Substitutions in an antibody Fv modelled against a cyanovirin-N domain

The target was a cyanovirin-N domain-containing protein from Pezizomycotina, with the sequence: MSFNTNSSNIRVDDGHILRATLRNGNGDEVESELDLNSCLGNNNGRFEWGGRDFSGSAENITFTVEGDAQVPILRARLQGSNDSSDSDVNLAERIGNNNGSLSFA

The starting Fv was: VH: QVQLQHSGGGLEQPGGSLRISCAASGFTFDSGYMSWVRQAPGKGLQWVSTIWLRGGKTHYADSVRGRFTVSRDTSKNMVYLQMNSLRVEDTALYYCVKYEGNRYFWGQGTLVTVSS VL: DIQMTQSPATLSVSPGETVTLSCRASQSIKDWLAWYRHKAGQAPMILVSGANRRYSGAPARFSGSGYGTEFTLTITSLQSEDFAVYYCLQTEEYPRTFGQGTKVEVK

Here is the predicted structure of the unmutated complex.
Amino acid sequence: MSFNTNSSNIRVDDGHILRATLRNGNGDEVESELDLNSCLGNNNGRFEWGGRDFSGSAENITFTVEGDAQVPILRARLQGSNDSSDSDVNLAERIGNNNGSLSFA
Amino acid sequence: QVQLQHSGGGLEQPGGSLRISCAASGFTFDSGYMSWVRQAPGKGLQWVSTIWLRGGKTHYADSVRGRFTVSRDTSKNMVYLQMNSLRVEDTALYYCVKYEGNRYFWGQGTLVTVSS
Amino acid sequence: DIQMTQSPATLSVSPGETVTLSCRASQSIKDWLAWYRHKAGQAPMILVSGANRRYSGAPARFSGSGYGTEFTLTITSLQSEDFAVYYCLQTEEYPRTFGQGTKVEVK
């Protein structure tokens, strides 16, 4: 379940804290946050789901919500072994709404 | 609150050596990078060196490469700049700068003077 | 190495005026450009990163623009603390390089 459907105020704070207002199973609006460093890493200059601590080797971290579908795109320059890379990831690929809580699946 | 504390500045002769240091508190030290930026008297800002804290990767300005070494001690939350083969033009106020999560934190600087 | 050239070298203006400072890169740096304000006796203060992203905590009167080789910083309604030296910094590649600075002084 992608979290961006029927959510609002989607943002990434401090370069790694995903925040949004979600609906829970009762239909109530609740604030939720997820530290992307808990589920997103840097594999030689590419974002890696299931990794850790991407922001520790990133700079120029930006976040945009794109289009009417609210596609949540995270961008950064990620340090690799030899060079750095400008990379992006769609957070909706693996982050969902679990009864009003942002969750990594 | 993030704080950066400088130490180790002073007077040295040309050809001498000096180590300056920057202690960090109030954040996770092993994330992001630390940079050294200097300002010589009457001059503008000059980037000197950067160390990425997690991987230890370093970068240097051309004017200091081979003479200065930046290093870190993660157990003490310290970054060092070892300055060898000092020249008069290395005289400057040296700032340390911490970057993490799109945030920048600047120390107040330490003065290094190189003169006969 | 990427050379950063700022203009003008000195700008004499009155409080409350709106000014635009310029920074030119010797090759494309995309949007990897930061602006700093530096007052004597204080650490430099970042105002803008990524060419146009105002830094959290920087006053709203500062705005940046540009892409590639040409960049500007606009200061609306200058305040007393804005009479200082301004630097651009490219972070596209190492070595990172500052411009030589623009001094903004009271007329």
């Amino acid at each position: 379940m992608s979290f961006n459907t029927n959510s609002s105020n989607i943002r990434v704070d401090d370069g790694h804290i995903l925040r949004a207002t979600l609906r829970n199973g009762n239909g109530d609006e609740v604030e939720s946050e997820l530290d992307l460093n808990s589920c997103l890493g840097n594999n030689n200059g590419r974002f890696e789901w299931g990794g850790r601590d991407f922001s520790g080797s990133a700079e120029n971290i930006t976040f945009t919500v794109e289009g009417d579908a609210q596609v949540p795109i995270l961008r950064a320059r990620l340090q690799g072994s030899n060079d750095s890379s400008d990379s992006d990831v769609n957070l909706a690929e693996r982050i969902g709404n679990n009864n009003g809580s942002l969750s990594f699946a | 609150q993030v704080q950066l504390q400088h130490s180790g500045g002073g007077l040295e002769q040309p050809g001498g050596s000096l180590r300056i240091s920057c202690a960090a508190s109030g954040f996770t030290f092993d994330s992001g990078y630390m940079s050294w930026v200097r300002q010589a008297p009457g001059k503008g800002l000059q980037w000197v060196s950067t160390i990425w804290l997690r991987g230890g990767k370093t970068h240097y300005a051309d004017s200091v490469r081979g003479r200065f070494t930046v290093s870190r001690d993660t157990s003490k939350n310290m970054v060092y700049l070892q300055m060898n083969s000092l020249r008069v033009e290395d005289t400057a106020l040296y700032y340390c700068v911490k970057y993490e999560g799109n945030r920048y934190f600047w120390g107040q600087g330490t003065l290094v003077t190189v003169s006969s | 190495d990427i050379q950063m050239t700022q203009s003008p070298a000195t700008l004499s203006v009155s409080p409350g005026e709106t000014v635009t400072l310029s920074c030119r890169a010797s090759q494309s740096i995309k949007d990897w450009l930061a602006w700093y304000r530096h007052k004597a006796g204080q650490a430099p203060m970042i105002l803008v990163s990524g060419a146009n992203r105002r830094y959290s905590g920087a006053p709203a009167r500062f705005s940046g623009s540009g892409y590639g080789t040409e960049f500007t910083l606009t200061i609306t309604s200058l305040q007393s603390e804005d009479f200082a030296v301004y630097y651009c910094l490219q972070t596209e590649e190492y070595p990172r390089t500052f411009g030589q600075g623009t001094k903004v002084e009271v007329k």

The site centred on target residues D53 to T62, a stretch of loop, short helix and strand, together with nearby R77, Q79 and D86. VH lay mainly along D53 to I61, while VL met E59, N60, T62, R77 and D86. Binder residues are marked VH or VL, unmarked residues are the target's, and numbering is sequential along each chain. All structures and binding outcomes here were computed, and none was measured. Each step modified the best design so far, termed the incumbent.

1. The first step made VH Y33R/Y99R. VH Y33, in CDR-H1, had grazed E59, while VH Y99, in CDR-H3, had packed against it and hydrogen-bonded to the N60 backbone. The predicted effect on binding was strongly unfavorable. No reliable pose emerged. Although arginine complements glutamate, VL R96 already paired with E59, so two more cations may have crowded the site while removing aromatic packing.

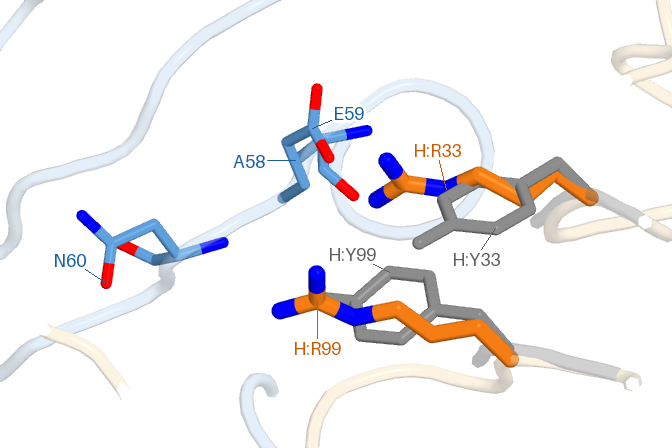
VH Y33R/Y99R overlaid on the earlier pose near A58, E59 and N60, with old side chains gray, new ones orange and target residues blue. Only one of the repeated predictions is pictured each time, with dashes for its possible hydrogen bonds; the text follows the consensus of the predictions, so the two can differ.

2. VH E100Q/G101A altered CDR-H3, where VH E100 had made no lasting contact and VH G101 had brushed D14 and G15. Versus the incumbent, the variant was predicted to bind better, and it was carried forward. VH Q100 remained uninvolved, while VH A101 lightly touched D14, H16, S55 and I61. VH Y33 now packed on E59, and VH Y99 moved its backbone hydrogen bond from N60 to A58. Removing a charge near an acidic surface or stiffening the loop could each have helped.

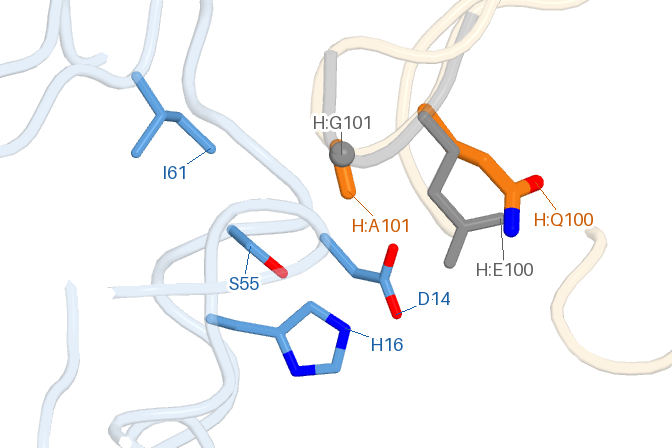
VH E100Q/G101A with D14, H16, S55 and I61.

3. VL R53H replaced a CDR-L2 arginine that had hydrogen-bonded to N60 and packed against T62. Grafting it onto the incumbent greatly loosened the modelled grip. Histidine held no steady contact, probably because it was too short to reach. VH Y99 regained its bond to the N60 backbone, but VH Y33 lost its packing on E59.

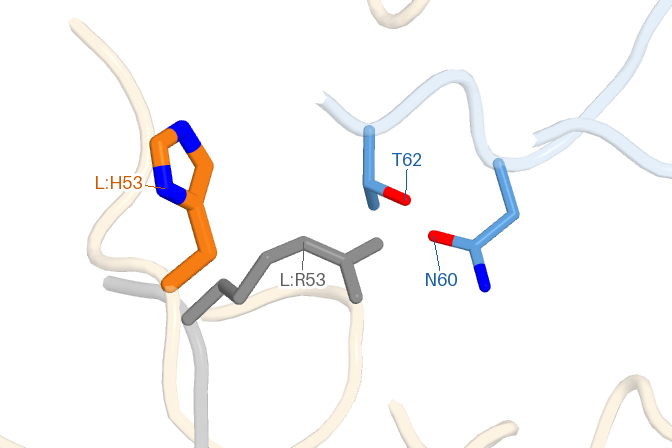
VL R53H with N60 and T62.

4. The next step was VH W52H/N102L. VH W52, in CDR-H2, had rested on S57, E59 and Q79, and VH N102, in CDR-H3, had packed on I61 and hydrogen-bonded to its backbone. The computed effect on binding was severely adverse. The complex could not be modelled with confidence. Histidine offers less surface than tryptophan and leucine has no polar group, so either could have been responsible.

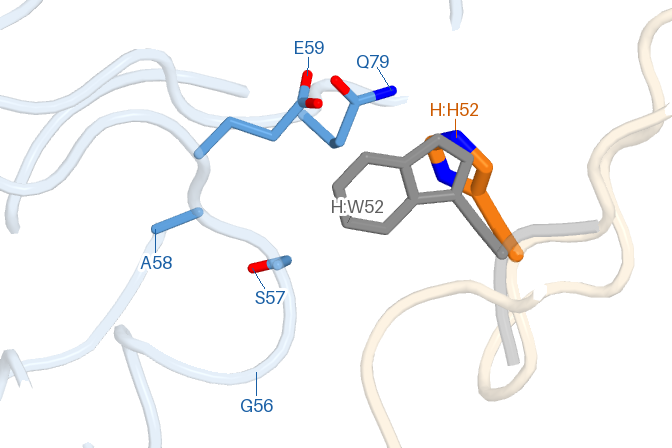
VH W52H overlaid on the earlier pose beside G56 to E59 and Q79.

5. VH A101G was combined with VL R53Q, replacing the alanine that skimmed D14, H16, S55 and I61 and the arginine that engaged N60 and T62. Against the incumbent, predicted binding was far worse. Glycine merely brushed D14 and G15, and glutamine found no stable partner. VH Y99 returned from A58 to N60, VH Y33 stopped packing on E59, and VH R103 gained a salt bridge with D14. The result resembled step 3, consistent with a need for arginine's reach in this design, although the glycine may have contributed.

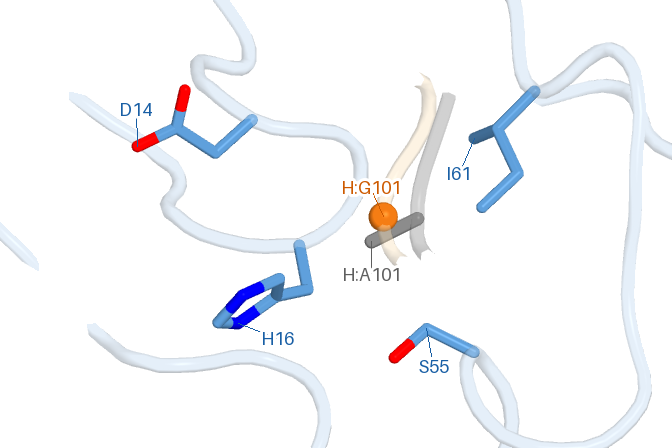
VH A101G with D14, H16, S55 and I61.

6. VH W52S/R54S shortened two CDR-H2 residues, the tryptophan lying on S57, E59 and Q79 and the arginine bonded to the D53 backbone. These substitutions sharply weakened the predicted hold on the target. No dependable pose was found. Serine presumably could neither cover the same surface nor span the gap to D53.

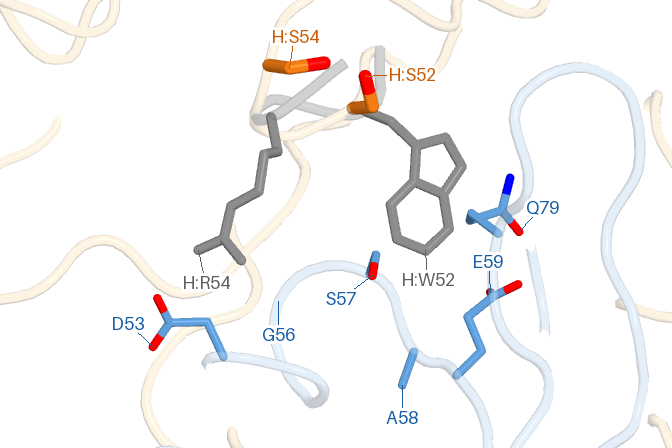
VH W52S/R54S overlaid on the earlier pose near D53, G56 to E59 and Q79.

7. VH W52F/A101G/N102F exchanged the tryptophan over S57, E59 and Q79, the lightly contacting alanine, and the asparagine bonded to I61. The expected effect on binding was highly unfavorable. The binding mode became uncertain. Phenylalanine preserved aromatic character at VH 52 but with a smaller face, and at VH 102 it added bulk without a polar group; the individual costs could not be separated.

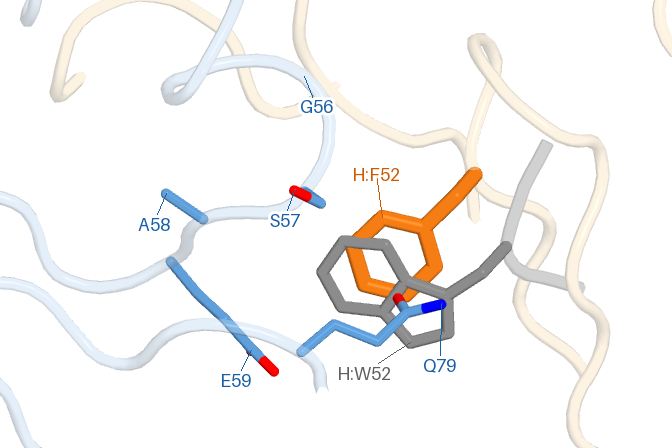
VH W52F with G56 to E59 and Q79.

8. VH Q100E/A101G restored the original CDR-H3 and was joined by VL D31S in CDR-L1. The glutamine had lacked steady contacts, the alanine had made only light ones, and VL D31 had just reached N60. Relative to the incumbent, the variant was predicted to bind much worse. It had no credible pose. Since it differed from the starting Fv only by VL D31S, the serine probably added to the cost of reversing step 2, though so faint a contact hardly explains why.

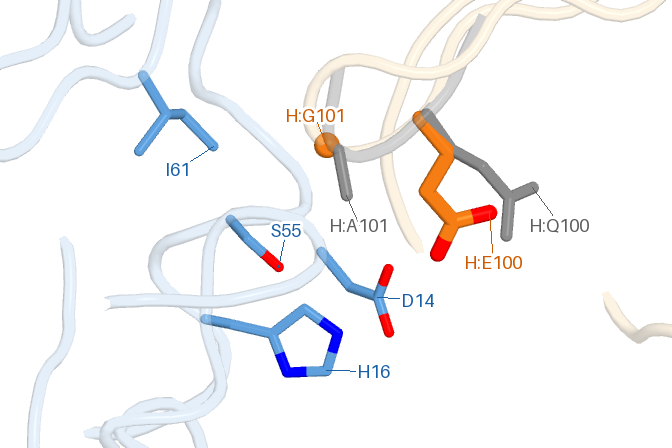
VH Q100E/A101G overlaid on the earlier pose near D14, H16, S55 and I61.

9. VH S31Y/A101G/N102H changed a CDR-H1 serine that grazed S55 and G56, the alanine near D14 and H16, and the asparagine at I61. Introducing them greatly reduced the computed grip. The model settled on no trustworthy arrangement. Tyrosine may have been too large beside the helix, histidine may have missed the asparagine's bonding geometry, and glycine may have loosened the loop.

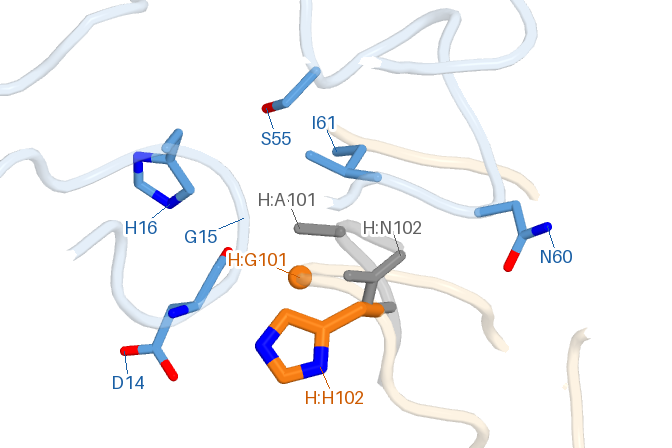
VH A101G/N102H with D14 to H16, S55, N60 and I61.

10. VL E92F/R96M replaced two charged CDR-L3 residues. VL E92 had formed a salt bridge and a backbone hydrogen bond with R77, and VL R96 a salt bridge with E59. The predicted effect on binding was unfavorable. Phenylalanine kept the backbone bond, but methionine made no steady contact. VL D31 gained a hydrogen bond to N60, while packing by VH Y33 on E59 and VL R53 on T62 lapsed. Losing both salt bridges was the likeliest cause.

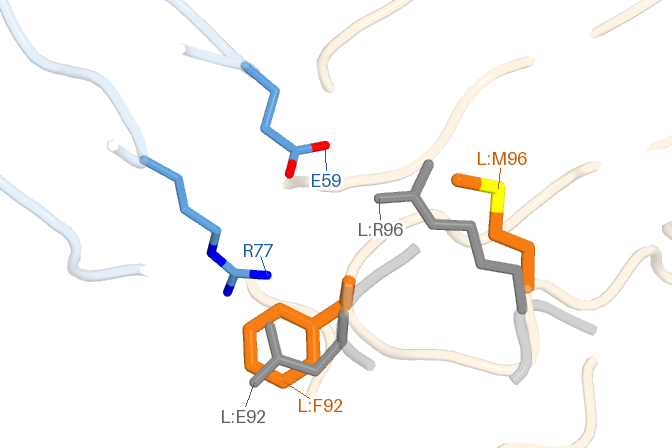
VL E92F/R96M with E59 and R77.

11. VL D31N/W32F/T91Y spanned CDR-L1 and CDR-L3. VL D31 had grazed N60, VL W32 had packed on E59, N60 and R77, and VL T91 had scarcely met R77. Versus the incumbent, predicted binding improved, and all three were retained. VL N31 and VL Y91 both hydrogen-bonded to N60; the tyrosine also packed on it and made a backbone hydrogen bond with R77. VL F32 lay against N60, R77 and D86. VH Y33 gained a hydrogen bond to E59, VH R54 traded its D53 backbone bond for a salt bridge, and VL R53 left N60 and T62. Plausibly the smaller ring made room for tyrosine, and the new partners for N60 made the VL arginine's contacts dispensable, but no substitution could be credited alone.

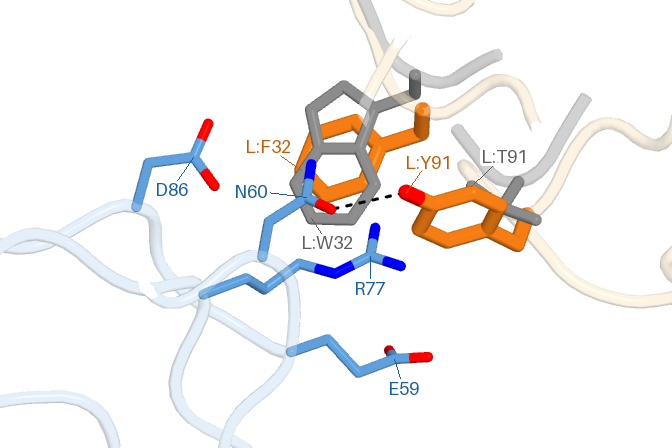
VL W32F/T91Y with E59, N60, R77 and D86.

12. VH Y33F removed the hydroxyl from a tyrosine that both packed on E59 and hydrogen-bonded to it. Grafting it onto the incumbent tightened the modelled grip, and it was kept. Phenylalanine preserved the packing, and VH R54 recovered its bond to the D53 backbone. The ring thus appeared to be the useful part; with VL R96 already serving the carboxylate, the hydroxyl may not have repaid the cost of shedding its water.

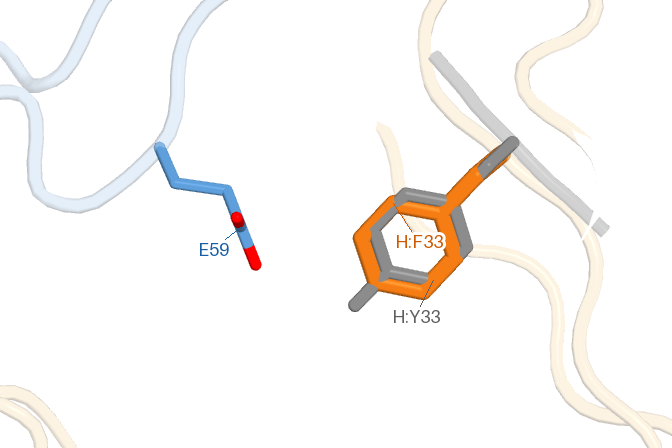
VH Y33F with E59.

13. VL K30S replaced a CDR-L1 lysine that formed a salt bridge with D86 but lay close to the like-charged R77. The computed effect on binding was essentially null, and the incumbent stood. Serine made no persistent contact, suggesting that the lost attraction and the relieved repulsion roughly cancelled.

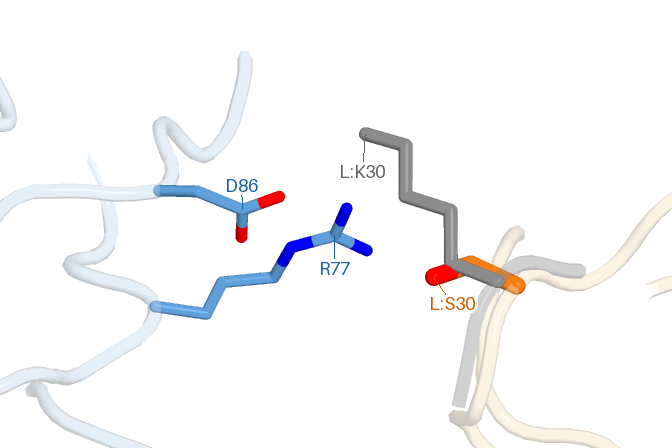
VL K30S with R77 and D86.

14. VL R96Y replaced the CDR-L3 arginine that was salt-bridged to E59. Compared with the incumbent, it was predicted to bind far worse. Tyrosine hydrogen-bonded to E59, while VH K57 lost a bond to the S81 backbone. A neutral donor appeared to be a poor substitute for a charge here, in keeping with step 10, and the ring's bulk may have added to the penalty.

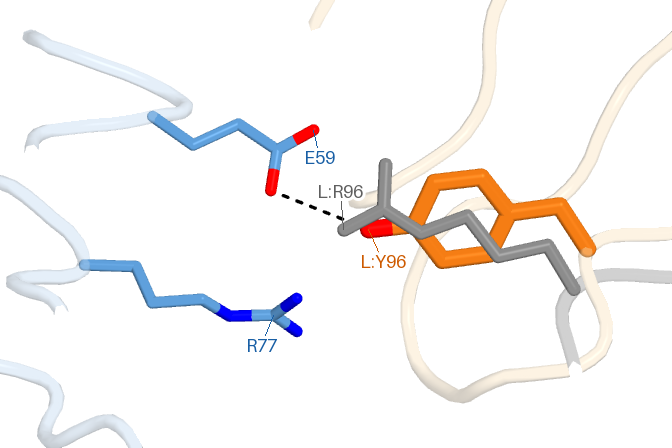
VL R96Y with E59 and R77.

15. VH R54K/K57L/N102K replaced three residues that hydrogen-bonded to the target backbone, at D53, S81 and I61 respectively. Together they greatly slackened the predicted grip. No pose could be assigned confidently. Leucine has no side-chain donor and lysine reproduces neither arginine's nor asparagine's geometry, so any of these anchors may have been lost.

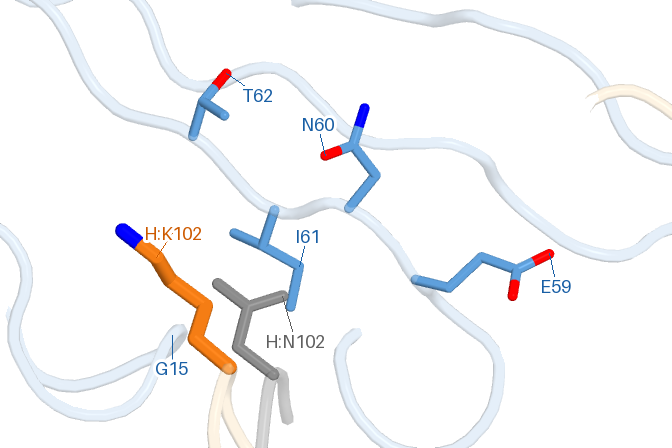
VH N102K with G15 and E59 to T62.

The best design came from step 12 and carried VH Y33F/E100Q/G101A and VL D31N/W32F/T91Y. It had a confidently modelled interface and was predicted to bind far better than the starting Fv.

Its sequence was: VH: QVQLQHSGGGLEQPGGSLRISCAASGFTFDSGFMSWVRQAPGKGLQWVSTIWLRGGKTHYADSVRGRFTVSRDTSKNMVYLQMNSLRVEDTALYYCVKYQANRYFWGQGTLVTVSS VL: DIQMTQSPATLSVSPGETVTLSCRASQSIKNFLAWYRHKAGQAPMILVSGANRRYSGAPARFSGSGYGTEFTLTITSLQSEDFAVYYCLQYEEYPRTFGQGTKVEVK

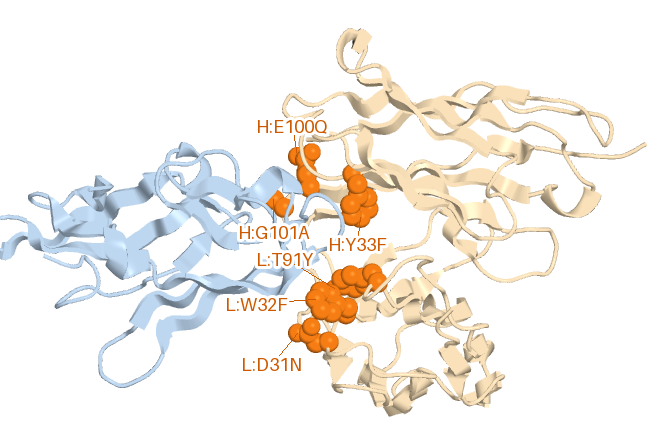
The final complex, with the target pale blue, the binder pale orange and side chains differing from the start as orange spheres.

The predictions favored an interface built around E59 and N60. E59 was best served by aromatic packing from VH F33, W52 and Y99, with one cation, VL R96. N60 suited neutral hydrogen-bonding partners, VL N31 and Y91, with VL F32 alongside. Around this core, the favored design kept the acidic VL E92 opposite R77, paired VH Q100 with A101, and bonded to the target backbone through VH G32, R54, K57, Y99 and N102. VL 30 tolerated either lysine or serine.

The predictions argued against neutralizing VL R96, or shortening VL R53 while N60 lacked its other VL partners. They also disfavored exchanging the VH 33 and 99 rings for arginines, shrinking VH W52 and replacing VH N102, although these changes were tested only in combinations.